Scientist: An aspartate sits in a loop beside the helices of our target, a DUF3572 domain-containing protein from Rhizobiaceae. The binder facing it is an antibody Fv.

The target sequence is: MQGEADALAIVILTWLGSQPDLMGRFLALTGIDVSALRQAAQEPGFGGGLTGFLMNHEPTLMSFCADNDVTVEFVQSCHRLLTGPTEGVWL

The starting design is: VH: QVQLVQSGAEVKKPGASVKVSCKGSGYDFSRGIIHWVRQAPGQRLEWIGEIRSSSGDTKYNQKFKGRVTLTVDISASTAYMELSSLRSEDTAVYYCARLRIYTDTGTVDFIWGQGTLVTVSS VL: DVVMTQSPLSLPVTPGEPASISCRSSQSLLNDNGISTLNWYLQKPGQSPQLLIYGVSVRASGVPDRFSGSGSGTDFTLKISRVEAEDVGVYYCMQITADTATFGQGTKVEIK

Backbone model:
Amino acid sequence: MQGEADALAIVILTWLGSQPDLMGRFLALTGIDVSALRQAAQEPGFGGGLTGFLMNHEPTLMSFCADNDVTVEFVQSCHRLLTGPTEGVWL
Amino acid sequence: QVQLVQSGAEVKKPGASVKVSCKGSGYDFSRGIIHWVRQAPGQRLEWIGEIRSSSGDTKYNQKFKGRVTLTVDISASTAYMELSSLRSEDTAVYYCARLRIYTDTGTVDFIWGQGTLVTVSS
Amino acid sequence: DVVMTQSPLSLPVTPGEPASISCRSSQSLLNDNGISTLNWYLQKPGQSPQLLIYGVSVRASGVPDRFSGSGSGTDFTLKISRVEAEDVGVYYCMQITADTATFGQGTKVEIK
């Protein structure tokens, strides 16, 4: 599941890259300057930021799911894995 | 069982147009993005453009801008690529492709059509 | 315009030995708002292309772990730790940007 969540984060980042309006909102909400995006993407928790961005705006989440042919439940599962509390419970 | 099946080979004269079809099966065709790629004999792969099935929104490689039109017909589960003002350099195999995410494993693949040979000759 | 350059263009290999393919972009993957990425494809003889690696280093579905991708900026590498006879074909890198995708020339891998 962790590898799956990391893979989804890469798909989301690529998808946002093709969506300039949405990428701009993501950067604004996270405070990440575009010049620092690659460095930020290497940090723990970045993937959770990506999935959280989708989940905080239902039309965006639905658009992502339609474009990539995945379920909302799959995105929710990946978000839980990426944000830590669920990650620690089973170890 | 996600499949993309393309129309058959075409022979065209310079200046004509060609319309290649790409029929999807095994999934909800209103979802996903269909990419188009070509490969001329002995040449590298070349991205033509993409179309979002849900909305019909497109992006095109600037090399083809003004000559290529991508469309979808959801009721027929079919995407189309039309290339106009054909030249001999447009002789190539044309592919459609789409991303597939396997949610049970979280793995990713690309599903490709079988290719359509378009020959442009005098 | 992004130009992707692969090296070598022809790579004869002996089964069981490692192989390495280089891909260089004329523009850093970071220049386009930091969102550009790189994929690797294999086109086996007589077949449609297949995805091997996406996001620089992530293996696609069903791709054996002998394939690995790495790199950053302008320089990227595909490695095959132990080449098998089924690995013959033409390998392409592809840079994805917000607006376009650009393939390298291809590297033909064949058994010598």

How does the antibody meet that aspartate?

Colleague: That is target D69, which forms salt bridges with heavy-chain R31 and R98. Nearby, heavy-chain R52 pairs with target D67, while the light chain rests against helical target residues such as I10, M23 and L37. Numbering runs sequentially along each chain, not by an antibody scheme. All structures and binding outcomes here are computed predictions, not measurements.

Scientist: Each step is compared with the best design so far, which we call the reference. What does heavy-chain T103Y do to the interaction?

Colleague: It loosens the predicted interaction greatly. The threonine, in CDR-H3, lies against target F74, whereas the tyrosine variant has no reliable bound structure. The ring may be too bulky here, though there are no new contacts to confirm that.

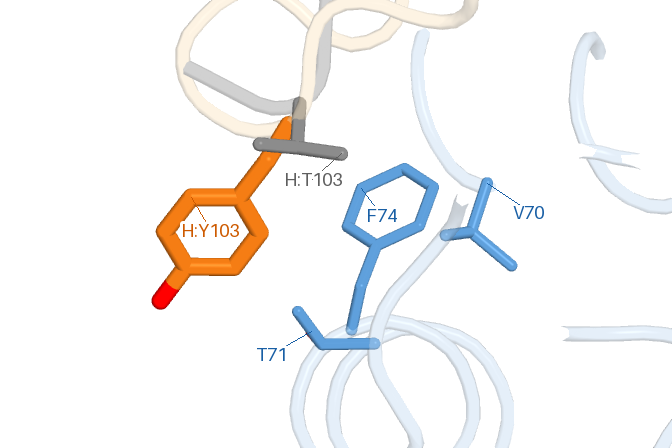
Heavy-chain T103Y is shown with the old side chain in gray, the new one in orange, and target V70, T71 and F74 in blue. Dashes in these pictures mark polar contacts in a single prediction; only those that persist from model to model count as bonds in the text.

Scientist: With heavy-chain R31Y and light-chain Y54W, does the antibody bind more poorly or more strongly?

Colleague: Far more poorly, by prediction. In the reference, heavy-chain R31 pairs with target D69 and hydrogen-bonds to the backbone of C65 and V70, while light-chain Y54 touches target I10. The variant cannot be placed with confidence. Losing the arginine's network is a plausible cause, but the substitutions are not separated.

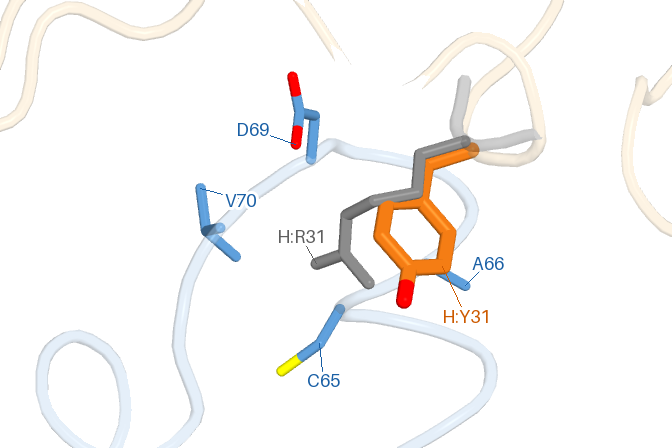
Heavy-chain R31Y is laid onto the earlier design's pose, beside target C65, A66, D69 and V70.

Scientist: Does heavy-chain R52K reduce affinity?

Colleague: No, predicted affinity increases, and this becomes the reference. In CDR-H2, lysine keeps the packing and salt bridge that arginine makes with target D67. Elsewhere, light-chain T37 gains contact with target T14, and heavy-chain R31 loses target A66. The smaller charged group may fit more comfortably, but the local contacts do not explain the gain.

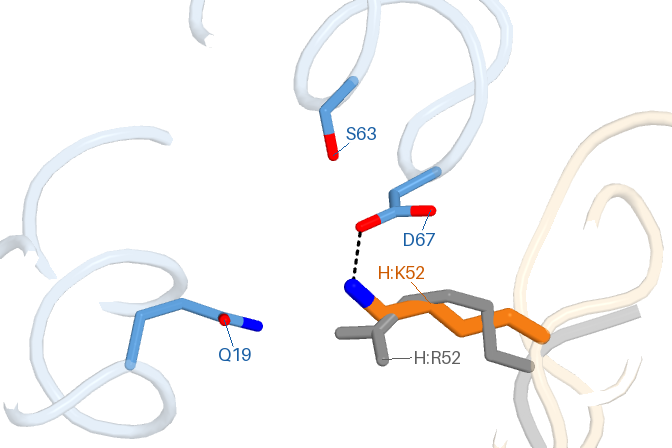
Heavy-chain R52K is shown with target Q19, S63 and D67.

Scientist: Are light-chain D32M and I35W, together, a neutral change?

Colleague: No, they are predicted to be beneficial, and both carry forward. Within CDR-L1, position 32 makes no lasting target contact as either residue. At 35, tryptophan keeps isoleucine's contacts with target L13, M23 and L37 and adds G17 and R38. A broad ring covering this largely hydrophobic patch could explain the gain, although the methionine may contribute indirectly.

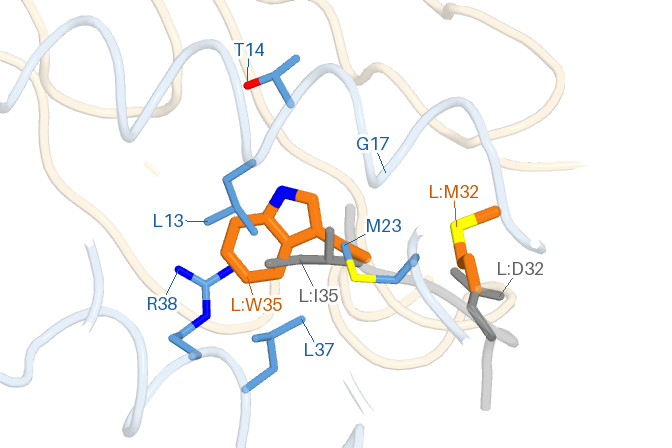
Light-chain I35W and D32M appear with target L13, T14, G17, M23, L37 and R38.

Scientist: Is light-chain G34Y harmful or helpful?

Colleague: Harmful, according to the prediction. Glycine only grazes target V34, and tyrosine does no more, while light-chain Y54 loses contact with target V11. The added ring brings no real packing, and the loop may depend on glycine's backbone freedom.

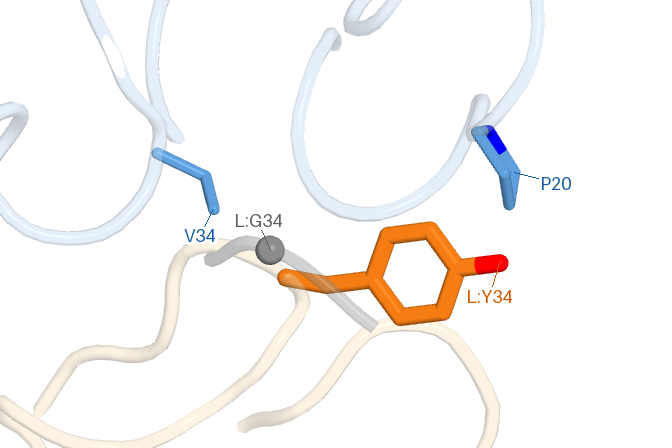
Light-chain G34Y is shown near target P20 and V34.

Scientist: Tell me what heavy-chain D104N does to the interaction.

Colleague: It loosens the modelled interaction sharply. The aspartate hardly reaches target E4, yet the asparagine variant has no dependable pose. Direct contacts do not account for this. Perhaps the charge helps hold CDR-H3 in shape.

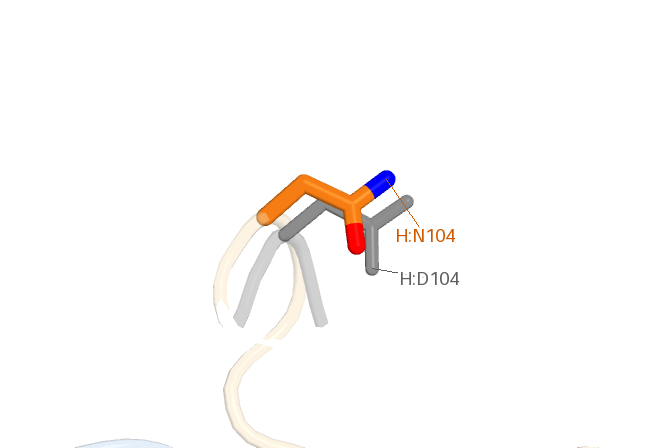
Heavy-chain D104N is shown with no target residue close enough to draw.

Scientist: Is the heavy-chain K59N variant a poorer or a stronger binder than the reference?

Colleague: It is predicted to be poorer. Lysine hydrogen-bonds to the backbone of target S18, whereas asparagine makes no persistent target contact, probably because it is too short to span the gap. The lysine stays.

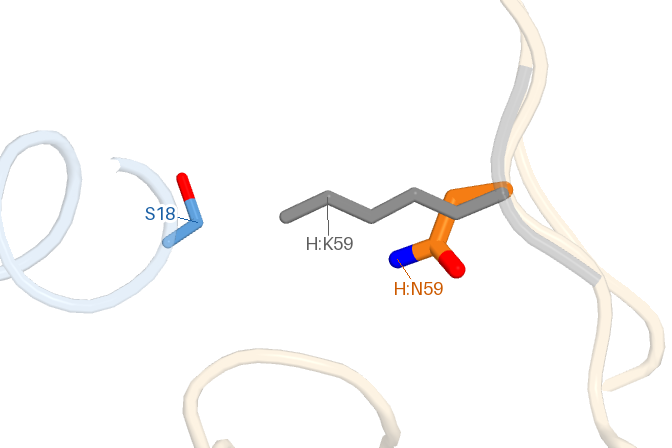
Heavy-chain K59N is shown with target S18.

Scientist: Does heavy-chain T103A lower affinity?

Colleague: No, computed affinity seems steady, and the reference keeps threonine. Alanine gives up target V70 but still touches F74. This suggests that threonine's hydroxyl and its contact with V70 add little.

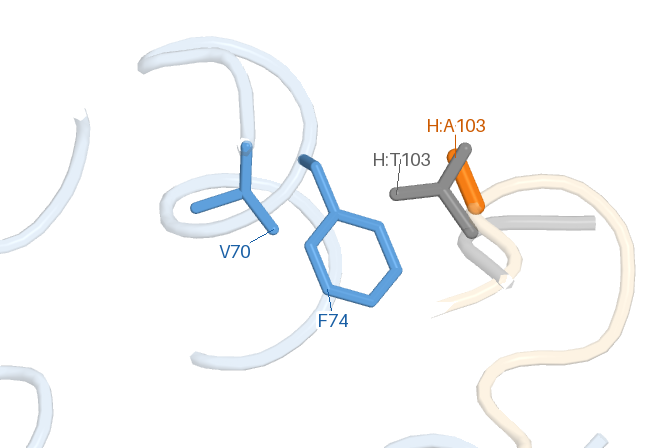
Heavy-chain T103A appears beside target V70 and F74.

Scientist: Is heavy-chain T103E neutral as far as binding goes?

Colleague: No, it benefits predicted binding and becomes the reference. Glutamate keeps target F74, trades packing against V70 for T71, and hydrogen-bonds to both the side chain and backbone of T71. A slender, flexible acceptor seems to reach partners that threonine and alanine miss, without the bulk of tyrosine's ring.

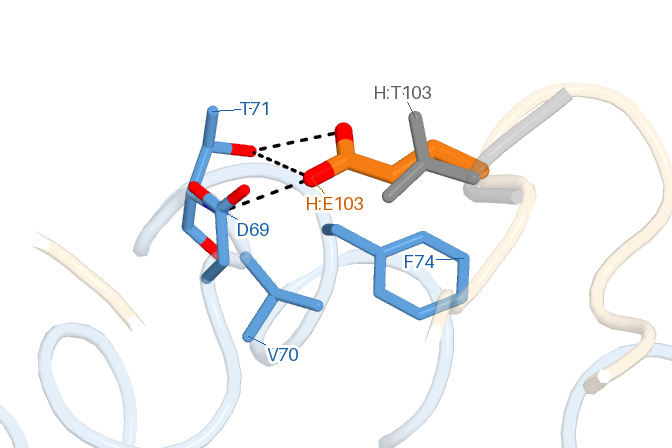
Heavy-chain T103E is shown with target D69, V70, T71 and F74.

Scientist: Does light-chain G55V hurt or help?

Colleague: It is expected to hurt. Valine sits against target I10, which glycine only brushes. However, heavy-chain L99 and light-chain Y54 both lose target V11, and heavy-chain I101 loses target F74. A side chain at this CDR-L2 position may push the surfaces out of alignment, costing more than it adds.

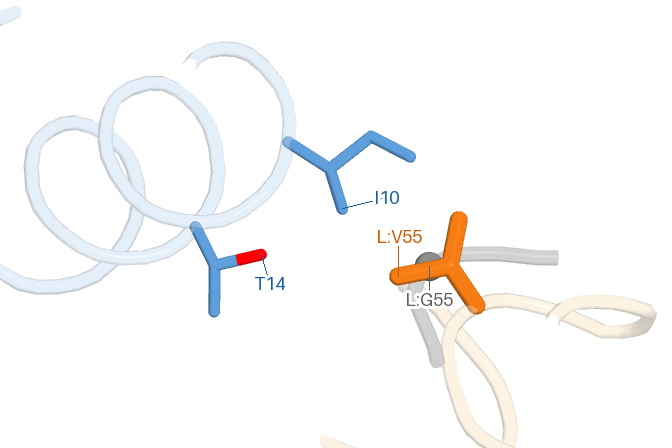
Light-chain G55V is shown beside target I10 and T14.

Scientist: What effect does light-chain W35F have on the interaction?

Colleague: Nothing notable; the predicted interaction holds, and tryptophan stays. In the current reference it covers target L13, T14, M23 and L37. Phenylalanine loses T14, keeps the rest and adds G17 and R38, so either aromatic ring appears to suit the patch.

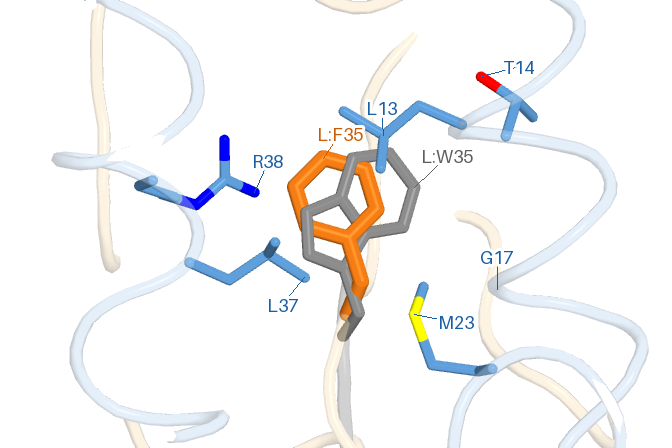
Light-chain W35F appears with target L13, T14, G17, M23, L37 and R38.

Scientist: Would you expect poorer or stronger binding from heavy-chain R31N with light-chain A98H?

Colleague: The prediction is much poorer binding. The asparagine hydrogen-bonds to target D69 and touches A66, but lacks arginine's salt bridge and its bonds to the backbone of C65 and V70. In CDR-L3, histidine rests on target P20, where alanine only skims G17, S18 and P20. Lost charge and reach at heavy-chain 31 offer an explanation, but the histidine could share the blame.

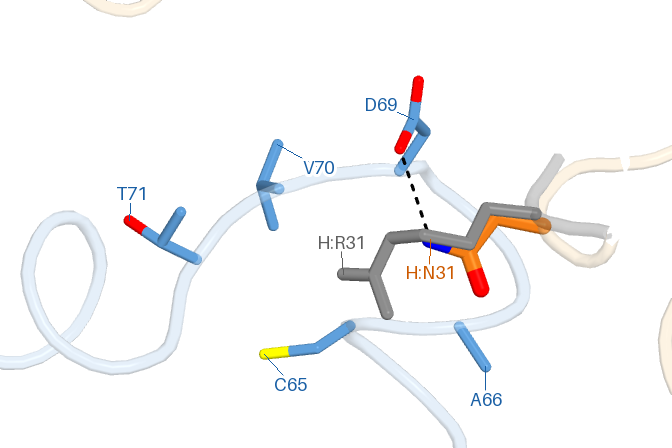
Heavy-chain R31N is shown with target C65, A66, D69, V70 and T71.

Scientist: Do heavy-chain Y27H and I101A reduce affinity?

Colleague: Yes, predicted affinity falls steeply, and no trustworthy pose emerges. Heavy-chain Y27 scarcely meets target D69, while heavy-chain I101 nestles against target V11, V70 and F74. Alanine would probably leave that hydrophobic spot unfilled, though neither substitution is assessed alone.

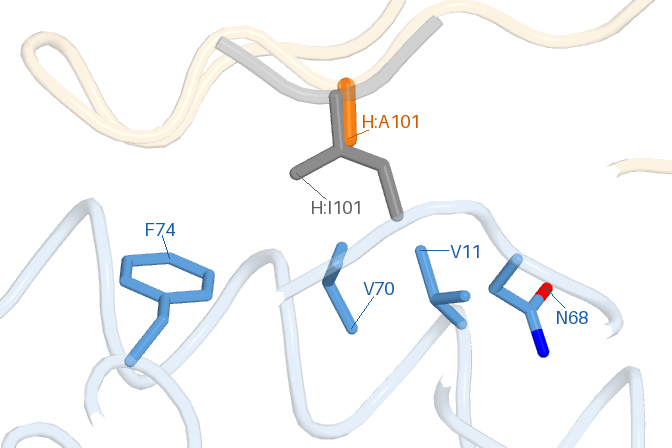
Heavy-chain I101A is shown among target V11, N68, V70 and F74.

Scientist: Is heavy-chain S54K a neutral substitution?

Colleague: Yes, it is neutral in the prediction and is not carried forward. Serine has only marginal contact with target D67, and lysine only marginal contact with A66. The new charge forms no salt bridge, so merely being near an acidic residue seems insufficient.

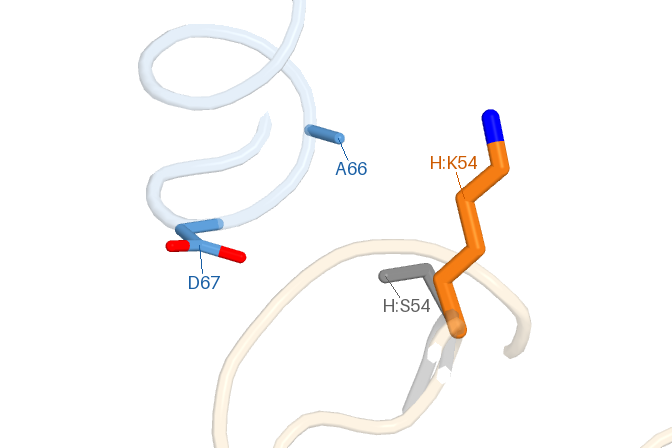
Heavy-chain S54K appears near target A66 and D67.

Scientist: Is light-chain Y54E harmful or helpful?

Colleague: Neither, as modelled, so tyrosine remains. This framework residue lies across target I10, V11 and T14, and glutamate retains only I10. Elsewhere, light-chain W35 loses target M23, heavy-chain R31 regains target A66, and heavy-chain I33 gains a backbone hydrogen bond with target D67. The gains and losses may cancel.

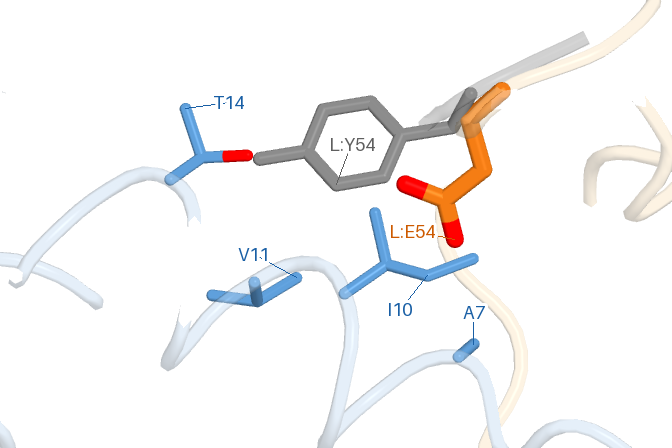
Light-chain Y54E is shown with target A7, I10, V11 and T14.

Scientist: What do light-chain W35V and G55Y do to the interaction?

Colleague: They are predicted to loosen it. Valine keeps only target L13 from tryptophan's patch. Tyrosine makes fuller contact with target I10 than glycine does, but the same contacts with V11 and F74 disappear as with light-chain G55V. Either substitution could contribute.

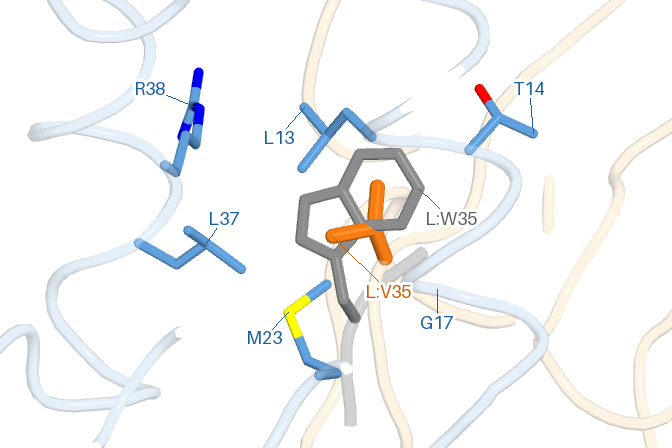
Light-chain W35V appears with target L13, T14, G17, M23, L37 and R38.

Scientist: Does heavy-chain K59F with light-chain Y54A bind more poorly or more strongly than the reference?

Colleague: Its computed binding is far poorer. Phenylalanine touches target S18 but cannot supply lysine's hydrogen bond to the backbone. Alanine gives up tyrosine's packing against target I10, V11 and T14, leaving only a glancing contact with I10. This step cannot divide the cost between them.

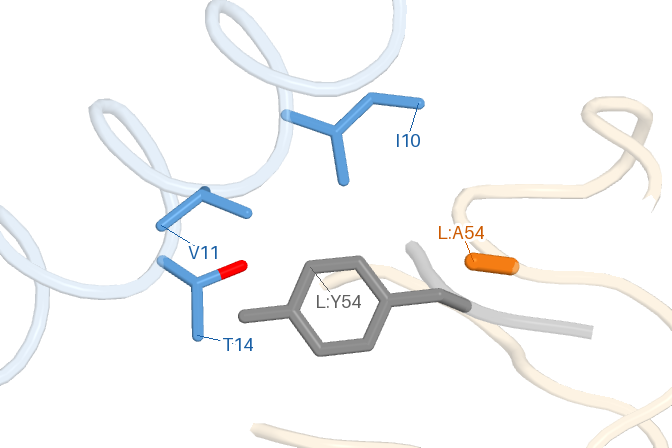
Light-chain Y54A is shown beside target I10, V11 and T14.

Scientist: Is affinity reduced by heavy-chain G32R with light-chain V58L?

Colleague: Yes, expected affinity drops a great deal, and the bound arrangement is uncertain. In the reference, the glycine makes a backbone-to-backbone hydrogen bond with target A66, and the valine meets target A7 and I10. Arginine may obstruct that close backbone approach, but the larger leucine could also interfere.

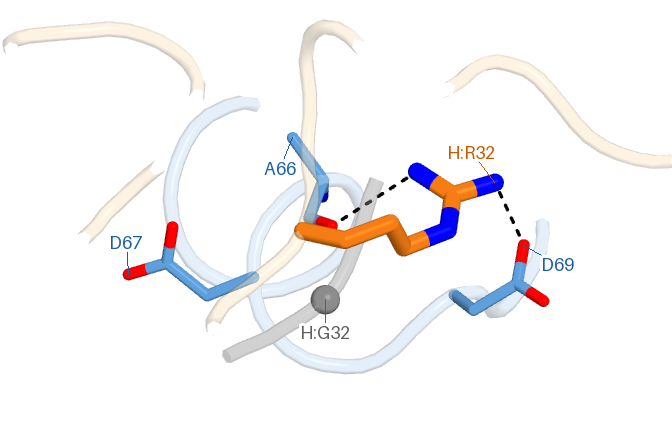
Heavy-chain G32R is shown with target A66, D67 and D69.

Scientist: Which design ranks highest overall?

Colleague: The one combining heavy-chain R52K and T103E with light-chain D32M and I35W. Its predicted binding is far better than the starting design's, and its interface is modelled with confidence.

Its sequence is: VH: QVQLVQSGAEVKKPGASVKVSCKGSGYDFSRGIIHWVRQAPGQRLEWIGEIKSSSGDTKYNQKFKGRVTLTVDISASTAYMELSSLRSEDTAVYYCARLRIYEDTGTVDFIWGQGTLVTVSS VL: DVVMTQSPLSLPVTPGEPASISCRSSQSLLNMNGWSTLNWYLQKPGQSPQLLIYGVSVRASGVPDRFSGSGSGTDFTLKISRVEAEDVGVYYCMQITADTATFGQGTKVEIK

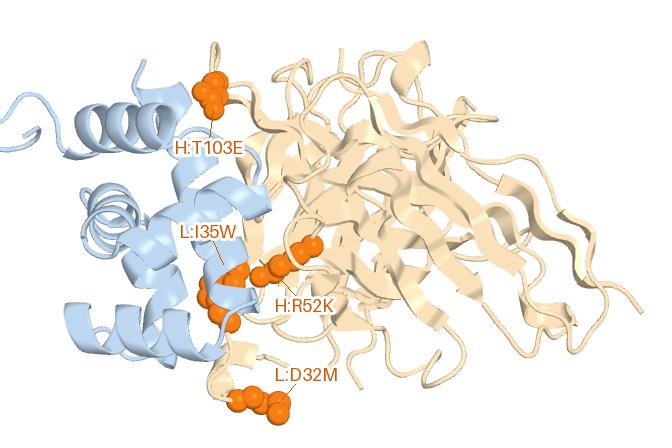
The final complex shows the target in pale blue and the binder in pale orange, with side chains that differ from the start as orange spheres.

Scientist: So what does this target want from a binder?

Colleague: The predictions favor positive side chains that actually reach its aspartates: heavy-chain R31 and R98 at target D69, and lysine over arginine at heavy-chain 52 for target D67. They also favor hydrogen bonds to the target backbone, from heavy-chain G32 to A66, heavy-chain K59 to S18, and heavy-chain E103 to T71.

For packing, the favored design places heavy-chain I101 against target V11, V70 and F74, and an aromatic ring at light-chain 35 over target L13, M23 and L37, where tryptophan and phenylalanine fare alike. Light-chain Y54 and V58 cover target I10, though glutamate is tolerated at 54. The case for heavy-chain R31, G32 and I101, for light-chain V58, and for preferring a ring at light-chain 35 rests on contacts and paired substitutions, and that for heavy-chain R98 on contacts alone.

The predictions argue against tyrosine at heavy-chain 103, asparagine at heavy-chain 59 or 104, and added bulk at light-chain G34 or G55. Those glycines and heavy-chain D104 hardly meet the target, yet the predictions favor keeping them.